The target was the O-linked GlcNAc transferase of Methanobrevibacter.

Target sequence: MNSYLNIRINGKNLEKKEDIENAILKFDEDLKENPDDEATIVGKSVLLYKIGKLNESLECLNQIKNIRNASIIELKAVILMGMSNYKWALDLLNEVLKLDCGNVSALYYKTECLFKLKRFKEVVDTADVALKIDKNHQSILINKFCSLVELNNTKEALKVKEKLLRLGLNCNI

Starting minibinder sequence: SADSLYASGEEALRLLSDDPDAQKFVAEGLLSAARSHLERELEATKGEDTEERREIIRKYRALIERLKKEFGLDN

Structure prediction before any mutation:
């Protein structure tokens, strides 16, 4: 999604960014009165991530003491992926999967990290785990396909491409 | 407080209406908090069965059900 485009049409995008920034200020006021409000901390972190303030988003999540919520750990990994810190994000996603081994979302983000790290065999292995849980997961199938192409495994890549076509996906990768 | 939880989370969800993946993180945070608050209200041994307490419990249950429905959350 190209969010950097067209200042005149992006007048709405600039207003949306200001609305997000004003909400963050309001959340900061709310956190003065209730500093341990995890839902507000998560909301603030996601809004900071949305407007590209990745370091601030991560620092915001670090205010949550005793993080044992797999969803919060997963969000931290997604922020690190936005910072191109794929090795650290992968470590966190593995921790998420220890807490919730069937988490298809975390498995998907793991395939993204492994692909960026050029660990294509591991992408395929991770995708296969996820596809046993959600056999038609489109983004995971795409990551598997791309990795099989990188591995020069044409026969298996064609099988995945045929499945994507049956699901109605355009394989213009 | 319950009002702060509800208001802040709802505002974040509204502002993220074009980004369902981001909304899901906020919704999961809200769901976790609402369940925790509901659990505390149900287990309070000194709480009176007042209309105010019943209304608070109804609000948390309604929020939980709506979040599960809207964002496909099982828990």
């Amino acid at each position: 999604m190209n969010s950097y485009l067209n200042i005149r049409i992006n007048g709405k995008n600039l207003e949306k960014k200001e609305d997000i920034e004003n909400a963050i200020l309001k959340f900061d006021e709310d956190l003065k009165e209730n500093p341990d409000d995890e839902a507000t901390i998560v909301g603030k972190s996601v809004l900071l991530y949305k407007i590209g303030k990745l370091n601030e988003s991560l620092e915001c999540l670090n205010q949550i003491k005793n993080i044992r919520n797999a969803s919060i750990i997963e969000l931290k990994a997604v922020i690190l992926m936005g910072m191109s810190n794929y090795k650290w994000a992968l470590d966190l996603l593995n921790e998420v999967l220890k807490l919730d081994c069937g988490n298809v979302s975390a498995l998907y983000y793991k395939t993204e990290c492994l692909f960026k790290l050029k660990r294509f065999k591991e992408v395929v292995d991770t995708a296969d785990v996820a596809l046993k849980i959600d056999k038609n997961h489109q983004s995971i199938l795409i990551n598997k396909f791309c990795s099989l192409v990188e591995l020069n495994n044409t026969k298996e890549a064609l099988k995945v491409k045929e499945k994507l076509l049956r699901l109605g996906l355009n394989c213009n990768i | 407080s319950a009002d702060s939880l509800y208001a802040s989370g709802e505002e974040a969800l509204r502002l993220l209406s074009d980004d369902p993946d981001a909304q899901k993180f906020v919704a999961e945070g809200l769901l976790s908090a609402a369940r925790s608050h509901l659990e505390r209200e149900l287990e309070a041994t000194k709480g009176e069965d007042t209309e105010e307490r019943r209304e608070i419990i109804r609000k948390y249950r309604a929020l939980i059900e709506r979040l599960k429905k809207e964002f496909g959350l099982d828990n």

Every verdict on binding here was computed from a predicted structure, and neither structures nor outcomes were measured.

Step 1, L15V+L16N, changed neighbouring leucines in the binder's first helix. L15 had rested against target D19, I20 and L47, with a backbone hydrogen bond to target K16, while L16 had covered target V46, L47 and K50. Versus the parent, meaning the best design so far, the variant was predicted to be a far weaker binder. It found no reliable pose. Shortening one leucine and making the other polar probably uncovered a hydrophobic patch, though the effects could not be separated.

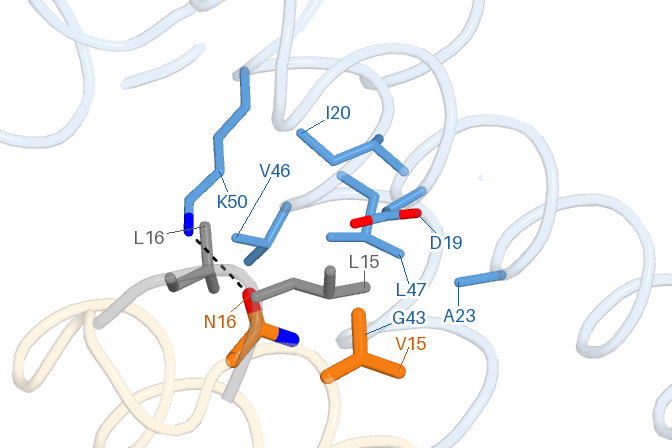
L15V+L16N, with old side chains gray, new ones orange, and target residues including I20, V46 and L47 blue. Throughout, dashed lines are the polar contacts of just the one model drawn; the text follows the consensus of the predictions, so the two can differ.

Step 2, L15K+A22G, replaced the same L15 along with a second-helix alanine that had only grazed target V46. This binder was a much weaker predicted hit than the parent. It could not be placed with confidence. Lysine may have suited the nonpolar patch poorly, and glycine may have loosened the helix.

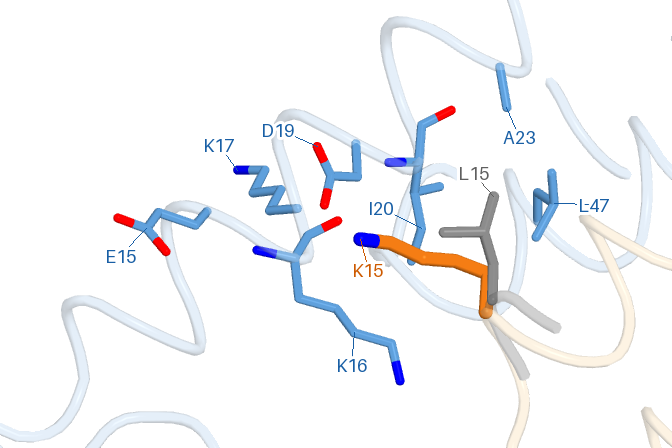
L15K laid onto the parent's pose, near target K16, D19, I20 and L47.

Step 3, D18Y, altered a binder loop aspartate that had formed salt bridges with target K16 and K50. The mutation was expected to weaken the complex greatly. No dependable pose emerged, plausibly because a neutral ring could not replace a negative charge between lysines.

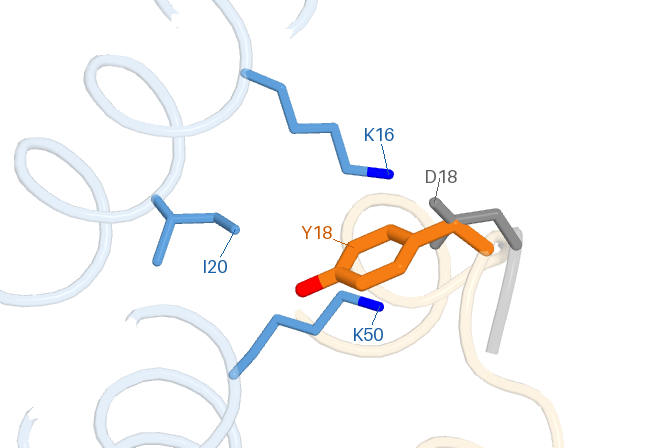
D18Y laid onto the parent's pose, beside target K16, I20 and K50.

Step 4, S8N, changed a first-helix serine that had lain against target F27 and T40 and hydrogen-bonded to target D30. After S8N, the binder showed a gain in predicted affinity, and it became the parent. Asparagine kept those contacts and added a hydrogen bond to target T40. Its longer reach, with an amide that both donates and accepts, probably let it engage both polar partners.

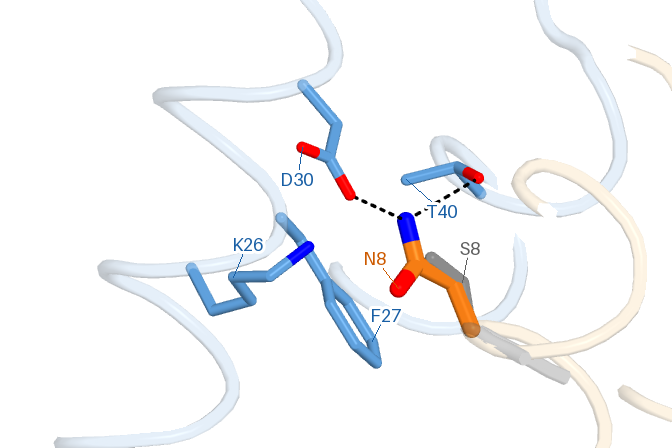
S8N among target K26, F27, D30 and T40.

Step 5, L16F+D21S, changed the leucine over target V46, L47 and K50, and a second-helix aspartate with no lasting target contact. The variant's modelled grip was far looser than the parent's. Its placement was uncertain. The ring may have been too bulky for the leucine's site, although losing an aspartate near the start of a helix could also have hurt.

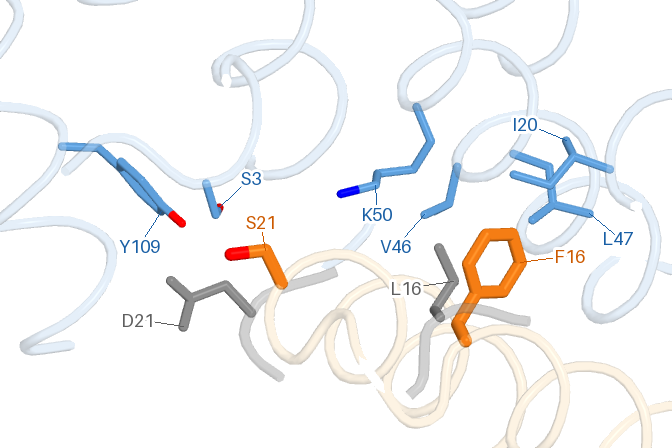
L16F+D21S laid onto the parent's pose, with target V46, L47 and K50.

Step 6 combined S4H+D19W. Binder S4, in the first helix, had brushed target D30, while binder D19, in the loop, had made a hydrogen bond to target S3 and a salt bridge with target K50. With these mutations, predicted binding went down. Histidine held no steady contact, tryptophan lay against target Y4, Y49 and K50, and binder L16 lost touch with that lysine. The new aromatic packing apparently did not repay these losses and that of the salt bridge.

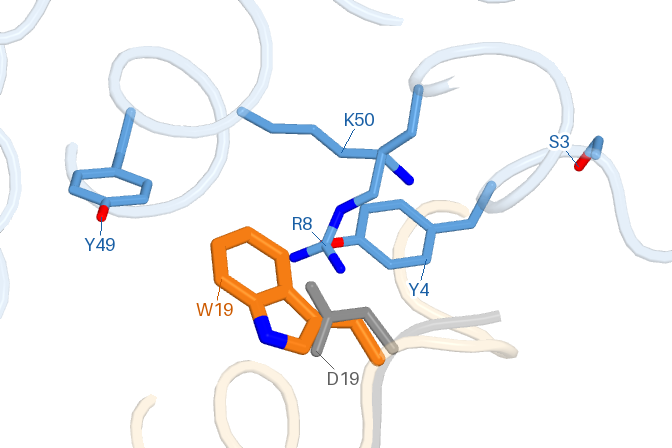
D19W beside target S3, Y4, Y49 and K50.

Step 7, F25Y, added a hydroxyl to a second-helix ring that had sat on target E74, L75 and V78. The variant was predicted to be about as good a binder as the parent, which was retained. Tyrosine hydrogen-bonded to target E74 and still leaned on E74 and L75, but no longer on V78. The polar gain may have roughly offset the hydrophobic loss.

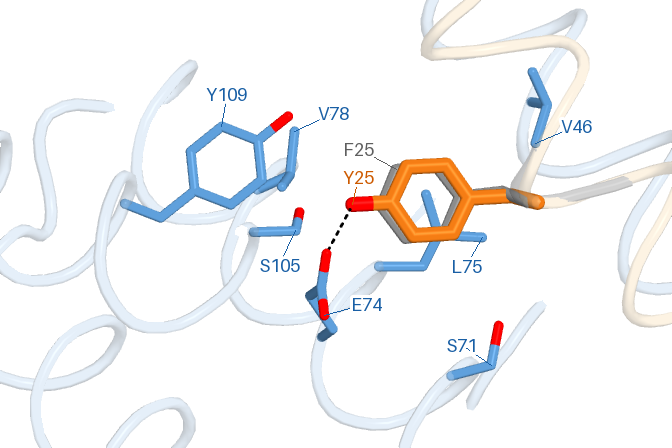
F25Y with target E74, L75 and V78.

Step 8, L5V+A12I, changed two first-helix residues: L5 had skimmed target D37, and A12 had nestled against target F27 and L47. The resulting binder was a far weaker computed hit than the parent. Its pose shifted, putting V5 on target V149 and T154, and I12 on target F145 and K161. Binder N8 lost target T40, and binder L15 lost target I20. These distant new contacts probably signalled a poor fit at the original site.

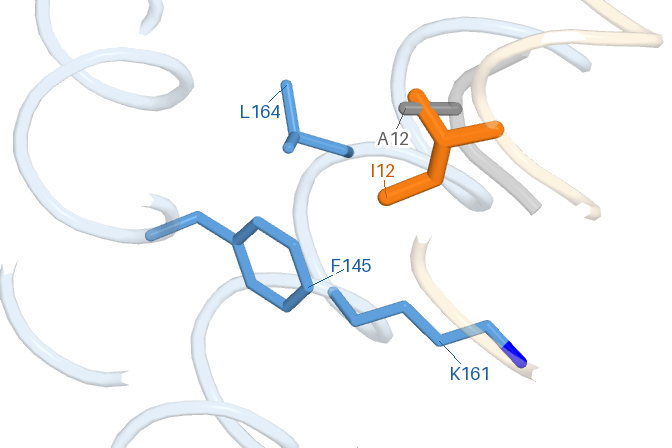
A12I with the parent laid onto the new pose, near target F145, K161 and L164.

Step 9, A12I+G29V, paired the same alanine replacement with a change to a second-helix glycine that had lightly touched target A39 and V42. The pair was expected to weaken the complex. I12 met target F27, G43 and L47, and V29 met target V42. Binder E11 gained target F27, but binder F25 traded target E74 and V78 for target L5 and V46, and binder E28 left target S71. Added bulk may have wedged the helices out of position, though A12I was never tested alone.

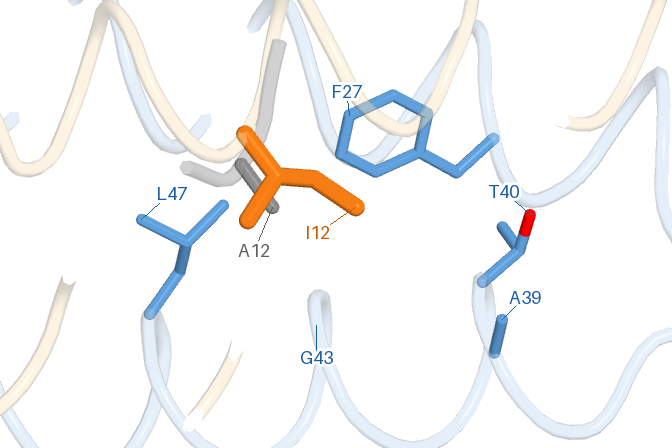
A12I among target F27, G43 and L47.

Step 10, L15F, replaced only the leucine lying on target D19, I20 and L47. After this mutation, the binder showed a large loss in predicted affinity. No convincing pose remained. Together with the valine and lysine variants, this suggested that the site needed leucine's shape as well as its hydrophobicity.

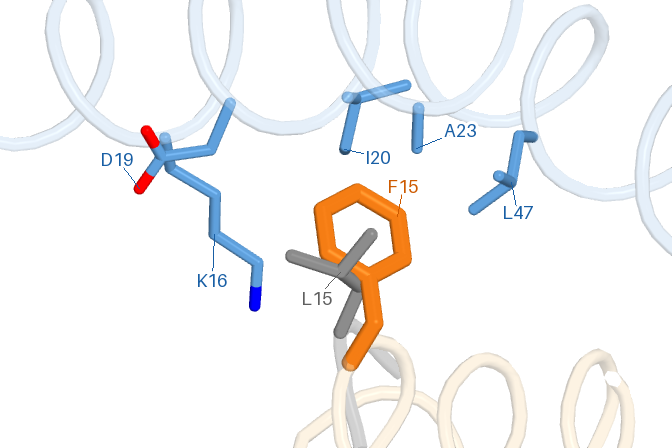
L15F laid onto the parent's pose, near target D19, I20, A23 and L47.

Step 11, D18P, returned to the loop aspartate, which in this parent had paired with target K16. The variant's computed hold on the target was much looser than before. Proline scarcely reached that lysine, although binder S17 gained a backbone hydrogen bond to it. As with tyrosine, the missing charge was the likely cause, perhaps compounded by proline's rigidity.

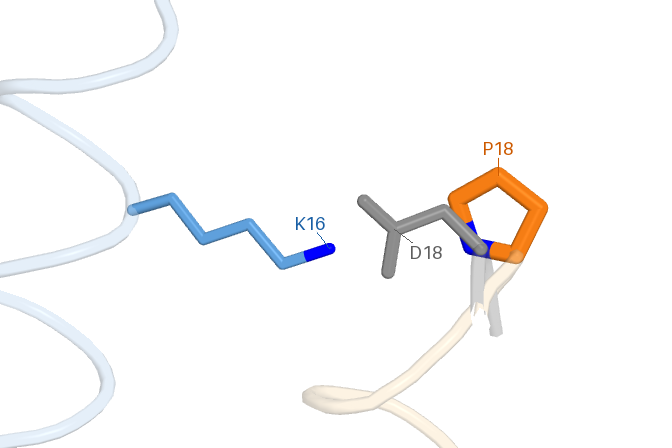
D18P beside target K16.

Step 12, S4Y, enlarged the serine that had made glancing contact with target D30. With tyrosine there, modelled binding fell. The ring settled against the same aspartate, and the contacts did not explain the decline.

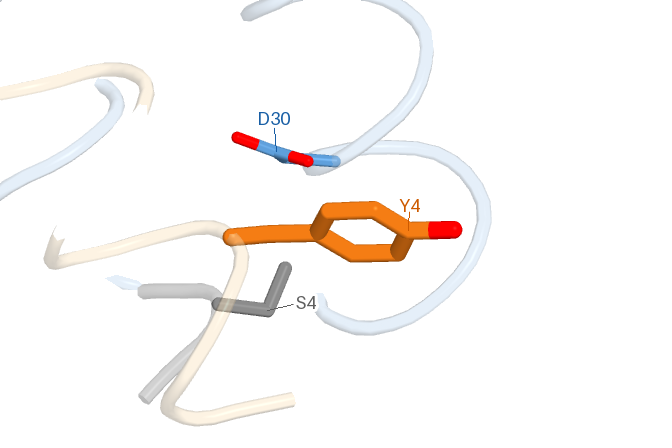
S4Y beside target D30.

Step 13, L30F, changed a second-helix leucine that had just reached target A39. Versus the parent, the variant was predicted to be the weaker binder. Phenylalanine pressed more fully on that alanine, but binder N8 lost its packing against target T40. The larger ring may have improved one contact at a neighbour's expense.

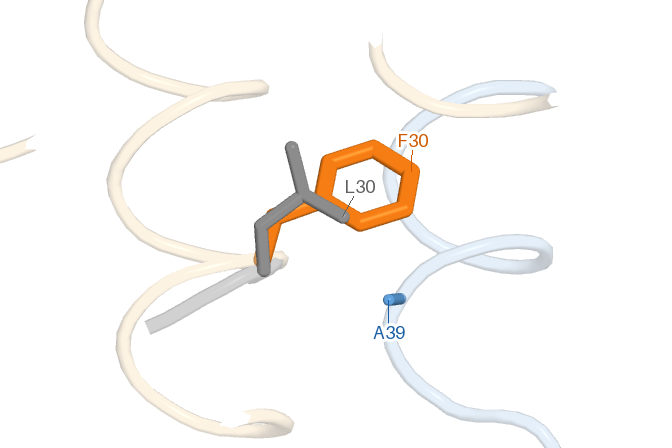
L30F beside target A39.

Step 14, F25V, replaced the ring that had spanned target E74, L75 and V78. This binder was a far weaker predicted hit than the parent. Valine kept only target L75, and the pose shifted, bringing binder Y6 onto target A39 and binder A12 onto target G43. Since tyrosine had been tolerated, the site probably needed a broad ring.

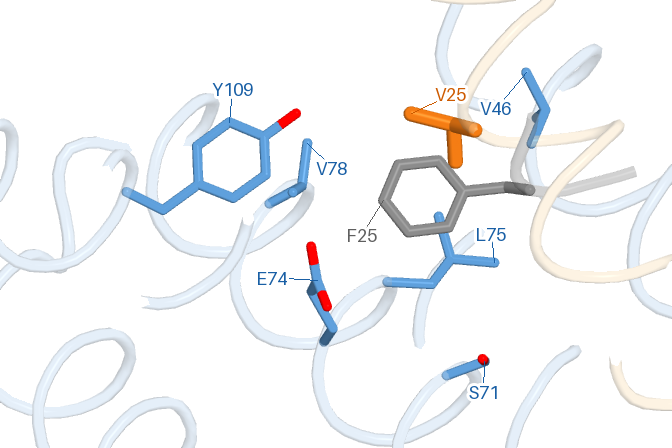
F25V with target E74, L75 and V78.

Step 15, L5F+E28T, changed the first-helix leucine that had skimmed target D37 and a second-helix glutamate that had rested on target S71. The pair was expected to strengthen the complex greatly, and both mutations were kept. F5 lightly touched target D37, A39 and T40, T28 only grazed target S71, and binder S4 now packed against target D30. The ring may have covered the interface edge better, and threonine may have eased repulsion from target E74. Such light contacts did not account for so large a gain, and neither mutation was tested alone.

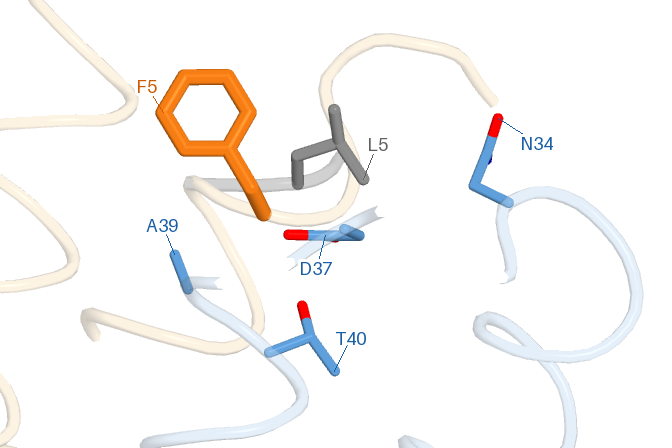
L5F near target N34, D37, A39 and T40.

The best design carried L5F+S8N+E28T. Its interface was confidently modelled, and it was predicted to bind far better than the starting design.

Final sequence: SADSFYANGEEALRLLSDDPDAQKFVATGLLSAARSHLERELEATKGEDTEERREIIRKYRALIERLKKEFGLDN

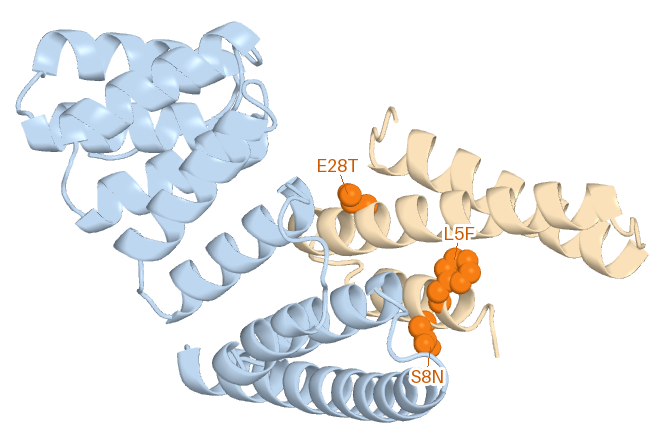
The whole final complex, with the target pale blue, the binder pale orange, and the side chains of L5F+S8N+E28T as orange spheres.

The predictions favored a binder with leucines at positions 15 and 16 over the target's I20, V46 and L47 patch, aspartates at 18 and 19 facing target K16 and K50, and an aromatic ring at 25 across target E74 and L75. They also favored asparagine at binder position 8, linking target D30 and T40, and the combination of phenylalanine at 5 with threonine at 28. Small residues at binder positions 12 and 29 looked safer, though that evidence, like that for 16 and 19, came only from paired mutations. The changes to avoid in the binder were removing the loop's negative charges, reshaping the central leucines, shrinking the ring at 25, and adding aromatic bulk at 4 or 30.